# Side-chain replacements in a minibinder for CspD

The target is cold shock-like protein CspD.

Target sequence: METGTVKWFNNSKGFGFICPVGGGDDIFAHYSTIQMEGYRTLKAGQQVQFDVHEGPKGNHASLIVPVEIQAVA

Starting minibinder: SRRFRRLLRTFDRTMDRHWPQVMKVNRDFSRLAREHGTGPEQLRRYNEKVDRDLDRIFADSPEAVRNFRDMDEYMEELQ

In silico complex, binder last:
């Protein structure tokens, strides 16, 4: 739906923030919403697609899908 | 699953409790990026600082530390 770049992501705690391409407020991301084959983490600078949901604490991402990630054999 | 939903509820409570401090970590990242740029070495340093700051935020919350560990274990089990 929208595209953004991972700002930072803490792998051991499973959350971080995304900078949306169109600008605006940073978007909260939790690894429970990452939609991909197998279980993956995010890293700073990674491009992702996602849906945005408004919540009481601001925007958060769901259905996070990496962009241009090649499967590792 | 019932285990995953329980882990998420605890995670949500933890974020609610510590949200202002988490947001400060995020704002500090943005400030450092504006002031010092976003080269590879700078980004590595900012991410290391994020990791340290988050550890300090949750250090006094055994429930949070346990929840992060349990969630990480759950994700490994699903591989």
């Amino acid at each position: 739906m929208e595209t953004g770049t991972v700002k930072w992501f803490n792998n051991s705690k499973g959350f971080g923030f995304i900078c949306p391409v169109g600008g605006g407020d940073d978007i909260f991301a939790h690894y429970s919403t990452i939609q991909m084959e197998g279980y993956r983490t995010l890293k700073a600078g990674q491009q992702v697609q996602f849906d945005v949901h408004e919540g009481p604490k601001g925007n958060h991402a769901s259905l996070i899908v990496p962009v241009e990630i090649q499967a590792v054999a | 699953s019932r285990r995953f939903r329980r882990l998420l509820r605890t995670f949500d409570r933890t974020m609610d409790r510590h949200w202002p401090q988490v947001m400060k970590v995020n704002r500090d990242f943005s400030r450092l990026a504006r002031e010092h740029g976003t080269g590879p070495e700078q980004l590595r340093r900012y991410n290391e600082k994020v990791d340290r700051d988050l550890d300090r935020i949750f250090a006094d919350s055994p429930e949070a530390v346990r929840n992060f560990r349990d969630m990480d274990e759950y994700m490994e089990e699903l591989q």

Every structure and every effect on binding described here is computed, not measured.

## Helices 1 and 2 against the target's strands and loops

Problem: The starting design is the first incumbent, the best design so far. How does D51K, in binder helix 2, compare with it?

Solution: The mutant performs about equally in silico and is not kept. Asp51 hydrogen-bonds to target Asn10, which Lys51 only grazes. Neither that bond nor the negative charge seems essential.

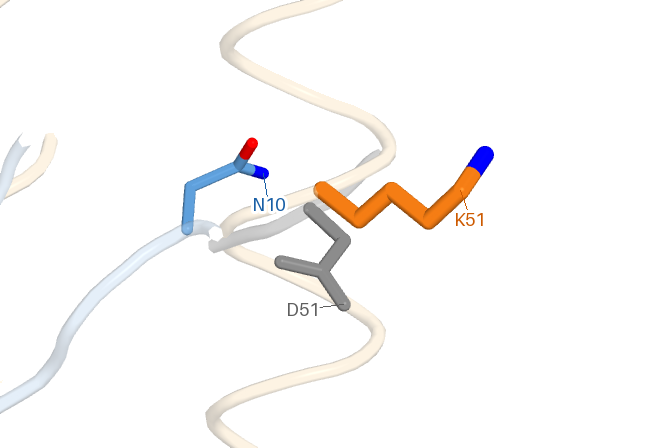
D51K beside target Asn10, with the old side chain in gray, the new one in orange and the target in blue. Dashes in these pictures mark polar contacts in a single prediction; the text follows the consensus of the predictions, so the two can differ.

Problem: What follows from D51E together with L78R in helix 3?

Solution: Predicted binding is essentially unchanged, so the incumbent stays. The longer Glu51 keeps the hydrogen bond to target Asn10 and adds one to target Ser12, while position 78 makes no lasting contact before or after. Such polar bonds may gain little because they replace bonds to water.

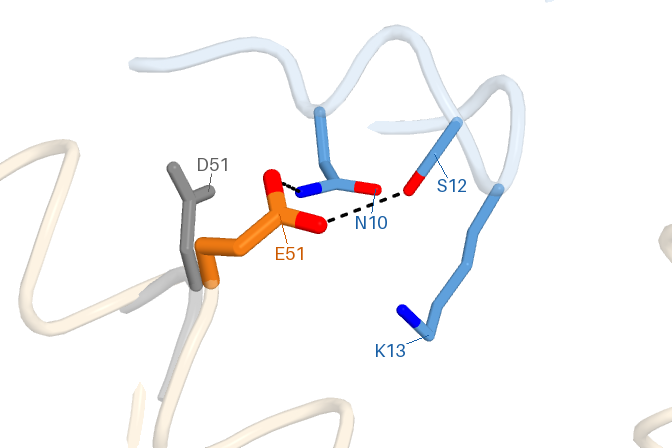
D51E with target Asn10, Ser12 and Lys13.

Problem: How does the binder fare with F4I and W19F, both in helix 1?

Solution: It roughly ties the incumbent in silico and is set aside. Ile4 gives up the contact Phe4 makes with target Ser32. Phe19 still lies against target Lys57 but, being smaller than tryptophan, no longer reaches target Phe17 and Phe28. The lost contacts appear dispensable here.

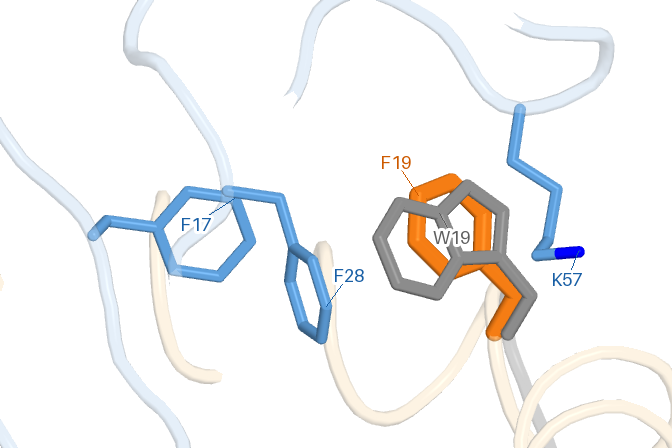
W19F with target Phe17, Phe28 and Lys57.

Problem: What does N26Y in helix 1 do?

Solution: It is predicted to weaken binding greatly. Binder Asn26 rests on target Phe17 and hydrogen-bonds to target Lys7, Trp8 and Asp26, with its backbone also bonding to Lys7. Tyrosine lies against Lys7, Phe17 and Asp26 but hydrogen-bonds only to Asp26, and binder Phe68 loses target Phe15. A compact amide can both donate and accept hydrogen bonds, and probably fits this network as a long phenol cannot.

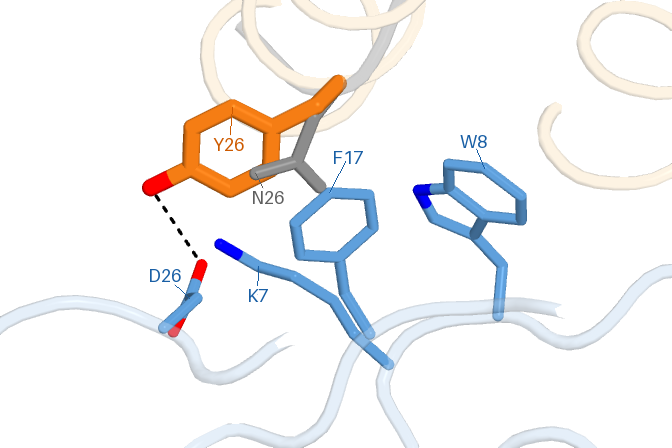
N26Y with target Lys7, Trp8, Phe17 and Asp26.

Problem: What is the effect of D16Y, also in helix 1?

Solution: The mutant is about level with the incumbent in silico, and Asp16 stays. Its salt bridge to target Lys57 gives way to tyrosine packing against the same residue. Lysine offers both a charged tip and a hydrocarbon stem, so one interaction may compensate for the other.

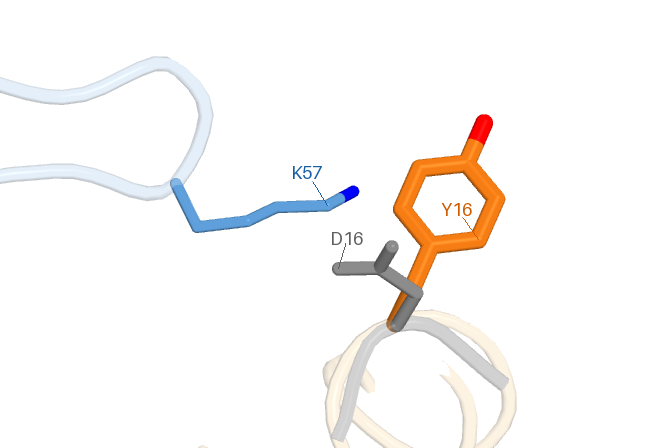
D16Y with target Lys57.

Problem: How does F4V, near the start of helix 1, compare?

Solution: Little change in binding is predicted, and the replacement is not kept. Valine, like isoleucine earlier, loses the contact with target Ser32. A ring resting against a small polar residue seems to contribute little.

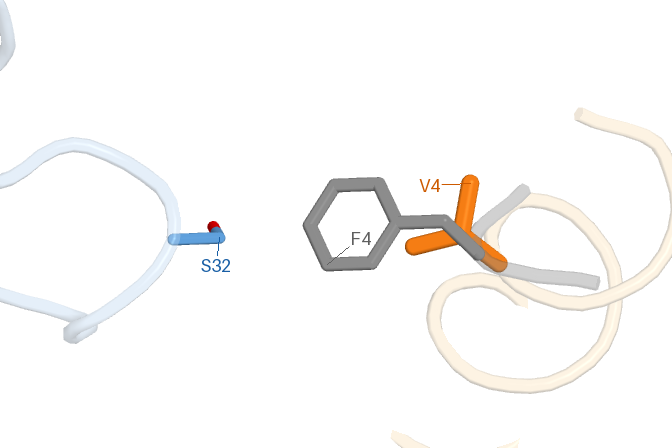
F4V with target Ser32.

Problem: What happens when N26W is paired with Q79V at the binder's C-terminus?

Solution: The pair underperforms in silico. Trp26 covers target Lys7, Trp8, Phe17 and Asp26 but, like tyrosine, lacks the hydrogen bonds to Lys7 and Trp8. Position 79 shifts from target Tyr39 to Gly38, and binder Trp19, Leu54 and Phe68 lose some packing. Bulk at position 26 is again a plausible cause, though Val79 may contribute.

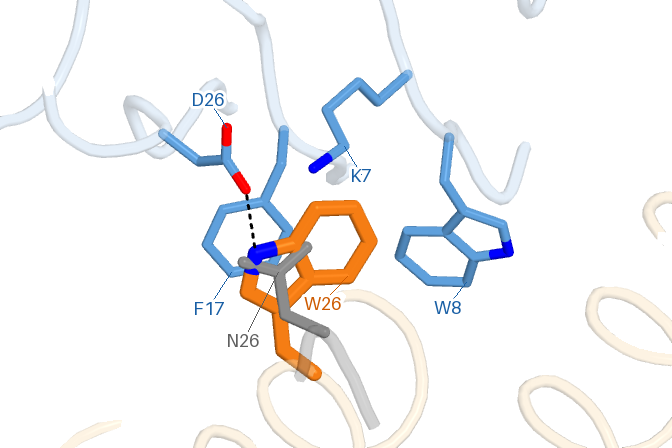
N26W with target Lys7, Trp8, Phe17 and Asp26.

## Helices 1 and 3 and the target's aromatic residues

Problem: What comes of F29V in helix 1 combined with E76R in helix 3?

Solution: This mutant outperforms the starting design in silico and becomes the incumbent. Val29 touches target Lys7 and Trp8 just as Phe29 does, and Arg76 brushes target Tyr39, whereas Glu76 has no stable partner. The smaller valine may ease crowding, or arginine may suit the tyrosine ring, but the two effects cannot be separated. Binder Asn26 also gains packing against Lys7, although that occurs in neutral mutants too.

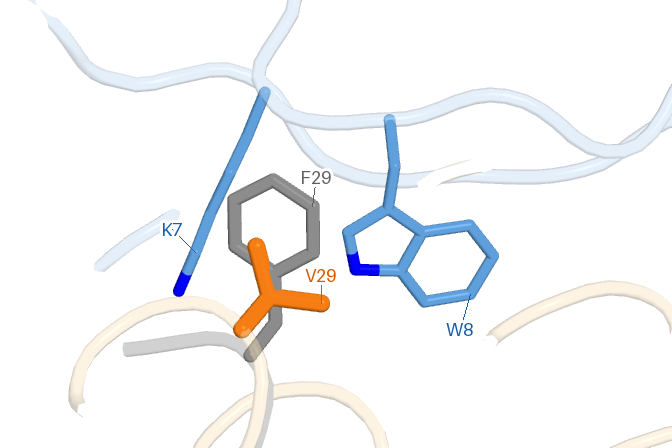
F29V with target Lys7 and Trp8.

Problem: With Val29 and Arg76 in place, what does M71Q in helix 3 do?

Solution: It is predicted to strengthen binding and is carried forward. In the previous incumbent, Met71 hydrogen-bonds through its backbone to target Tyr31. Gln71 lies against that tyrosine and bonds to the backbone of target Lys13. Glutamine has a similar reach to methionine but ends in an amide, which probably suits an exposed peptide group. Elsewhere, binder Phe4, Asn47 and Asp72 gain packing with target Tyr31, Trp8 and Tyr39, respectively, while binder Met15 loses target Phe28.

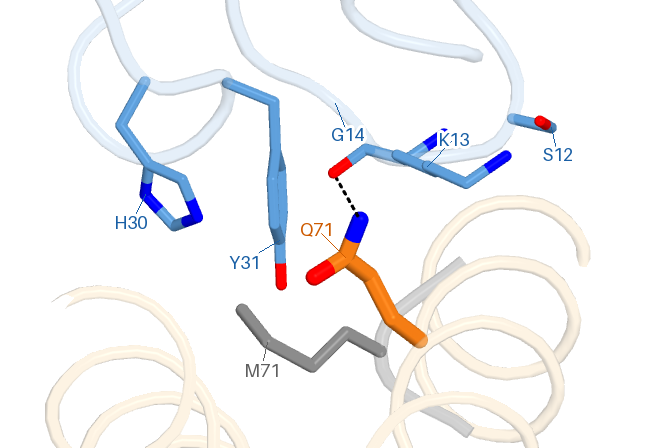
M71Q with target Ser12, Lys13, Gly14, His30 and Tyr31.

Problem: How does this incumbent respond to W19A plus Q71Y?

Solution: Predicted binding falls sharply. Ala19 loses all of tryptophan's contacts, including the one with target Lys57 that phenylalanine preserves. Tyr71 spreads across target Ser12, Lys13, Gly14 and Tyr31, and bonds to the backbone of target Asn11 instead of Lys13. Binder Asn47 also lets go of target Trp8 and Phe9. A gap at 19, bulk at 71, or both could be responsible.

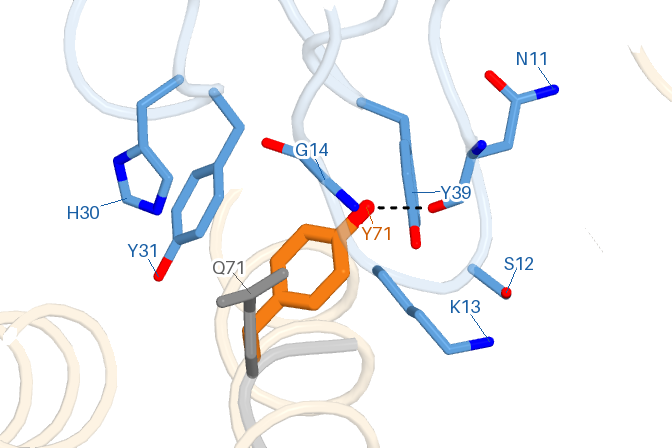
Q71Y with nearby target residues, including Asn11, Lys13 and Tyr31.

Problem: What results from F11M and V29E, both in helix 1?

Solution: The mutant underperforms the incumbent in silico. Phe11 sits among target Phe15, Phe28 and His30, of which methionine retains only His30. Glu29 still meets target Lys7 and Trp8 but forms no salt bridge, and binder Leu43 and Asn47 lose their contacts. Lost aromatic packing and an unpaired charge are both plausible costs.

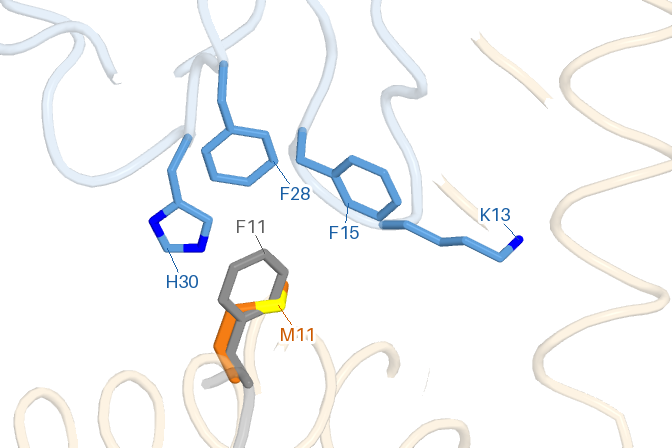
F11M with target Lys13, Phe15, Phe28 and His30.

Problem: Where do the helix 1 replacements W19Y and V22F leave the binder?

Solution: Together they are predicted to weaken binding. Tyr19 leaves target Phe17 and Phe28, but stays against target Lys57 and bonds to its backbone. Phe22 settles onto target Phe15 and Phe17, which Val22 only skims, while binder Phe68 loses Phe15. Since Phe19 gives up the same aromatic contacts without evident cost, crowding at 22 or the new hydroxyl at 19 is a likelier cause.

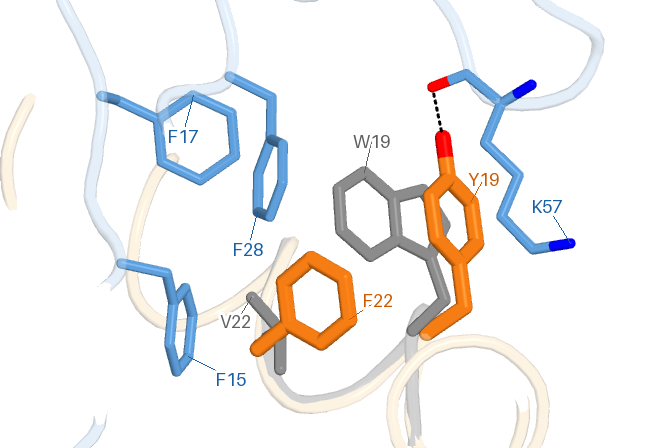
W19Y and V22F with target Phe15, Phe17, Phe28 and Lys57.

## The central strands and flanking loops

Problem: What is the effect of N26R in helix 1 with D51Y in helix 2?

Solution: The mutant underperforms by a wide margin in silico. It cannot be placed reliably on the target, so there are no new contacts to interpret. Position 51 has tolerated other side chains and position 26 has not, which casts suspicion on Arg26 without proving it responsible.

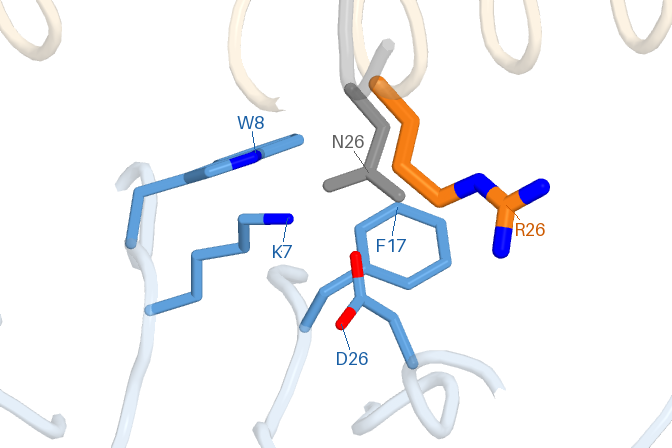
N26R with target Lys7, Trp8, Phe17 and Asp26.

Problem: How do V50F in helix 2 and M75W in helix 3 fare together?

Solution: A large weakening of binding is predicted. Val50 nestles against target Trp8, whereas the larger Phe50 finds no stable contact. Trp75 meets the same target residues as Met75, namely Tyr31, Tyr39 and Arg40, and binder Asp72 loses its packing against Tyr39. Either ring may be too large for its site.

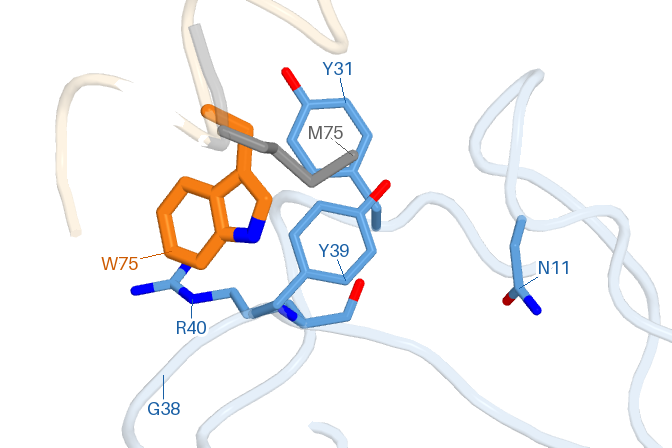
M75W with target Asn11, Tyr31, Gly38, Tyr39 and Arg40.

Problem: What does Q71V do on its own?

Solution: It underperforms in silico, so Gln71 stays. Valine keeps the contact with target Tyr31, but its side chain cannot hydrogen-bond to the backbone of target Lys13. Methionine and tyrosine also lack that bond, which supports the inference that it underlies glutamine's advantage.

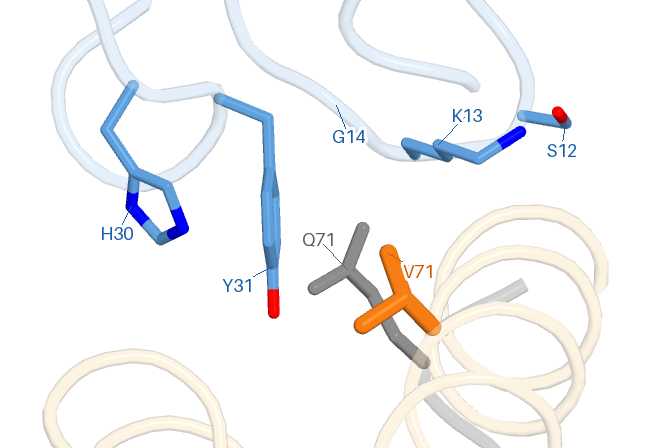
Q71V with target Ser12, Lys13, Gly14, His30 and Tyr31.

Problem: What follows from F58E in helix 2 alongside F68Y in helix 3?

Solution: The pair is predicted to weaken binding severely. Both phenylalanines lie against target Lys13 and Phe15. Tyr68 keeps these partners, while Glu58 forms a salt bridge with Lys13 but leaves Phe15. Binder Met15 also loses target Phe15, and Gln71 loses its bond to the Lys13 backbone. The new charge pair apparently cannot repay these losses, though neither replacement is tested alone.

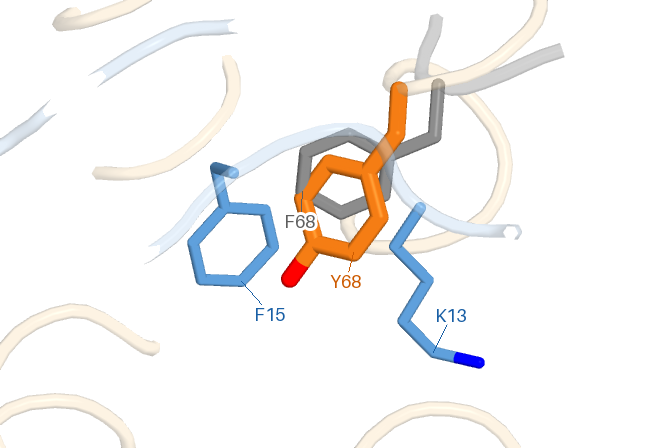
F68Y with target Lys13 and Phe15, the old binder superimposed on the new pose.

Problem: How does Q79W, in the binder's terminal loop, compare with the incumbent?

Solution: It underperforms in silico. Tryptophan touches target Gly38 and Tyr39 just as glutamine does, so the contacts do not explain the difference.

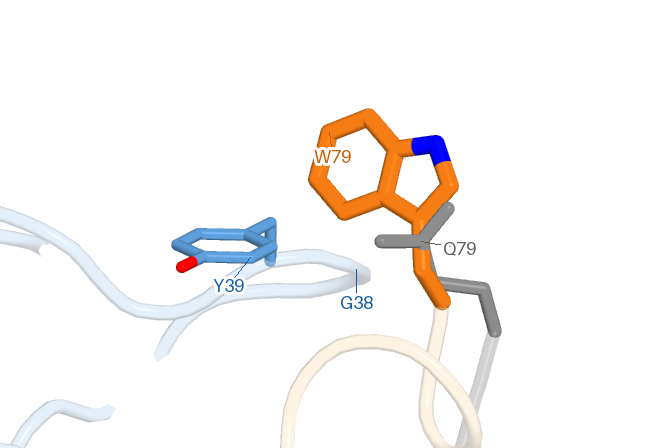
Q79W with target Gly38 and Tyr39.

## The whole interface

The best design overall carries F29V, M71Q and E76R, and it far outperforms the starting design in silico.

Final sequence: SRRFRRLLRTFDRTMDRHWPQVMKVNRDVSRLAREHGTGPEQLRRYNEKVDRDLDRIFADSPEAVRNFRDQDEYMRELQ

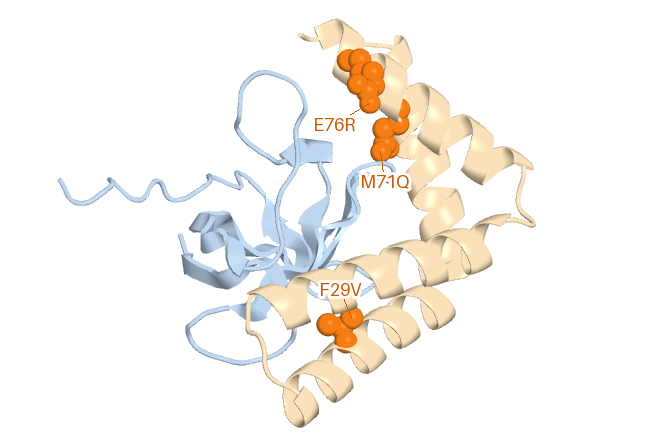
The final complex, with the target in pale blue, the binder in pale orange and the side chains that differ from the start as orange spheres.

The predictions favor a binder that covers CspD's aromatic face with well-fitted nonpolar side chains. Binder Phe11, Met15, Leu54, Phe58 and Phe68 surround target Phe15, binder Trp19 and Met23 cover target Phe17, and the small Val29 and Val50 meet target Trp8. Position 19 also appears to accept phenylalanine.

Around this core, they favor precisely placed amides: Asn26 for target Lys7, Trp8 and Asp26, and Gln71 for the backbone of target Lys13. Binder Asp72, Met75, Arg76 and Gln79 gather at target Tyr39, although the predicted gain with Arg76 is seen only alongside Val29. Binder positions 4, 16 and 51 tolerate some variation.

The predictions disfavor large side chains at binder position 26, valine or methionine at 71, and tryptophan at 79. With less certainty, because the evidence comes from paired replacements, they also disfavor removing the rings at 11, 19 or 58, placing glutamate at 29 or 58, and adding bulky rings at 22, 50, 71 or 75.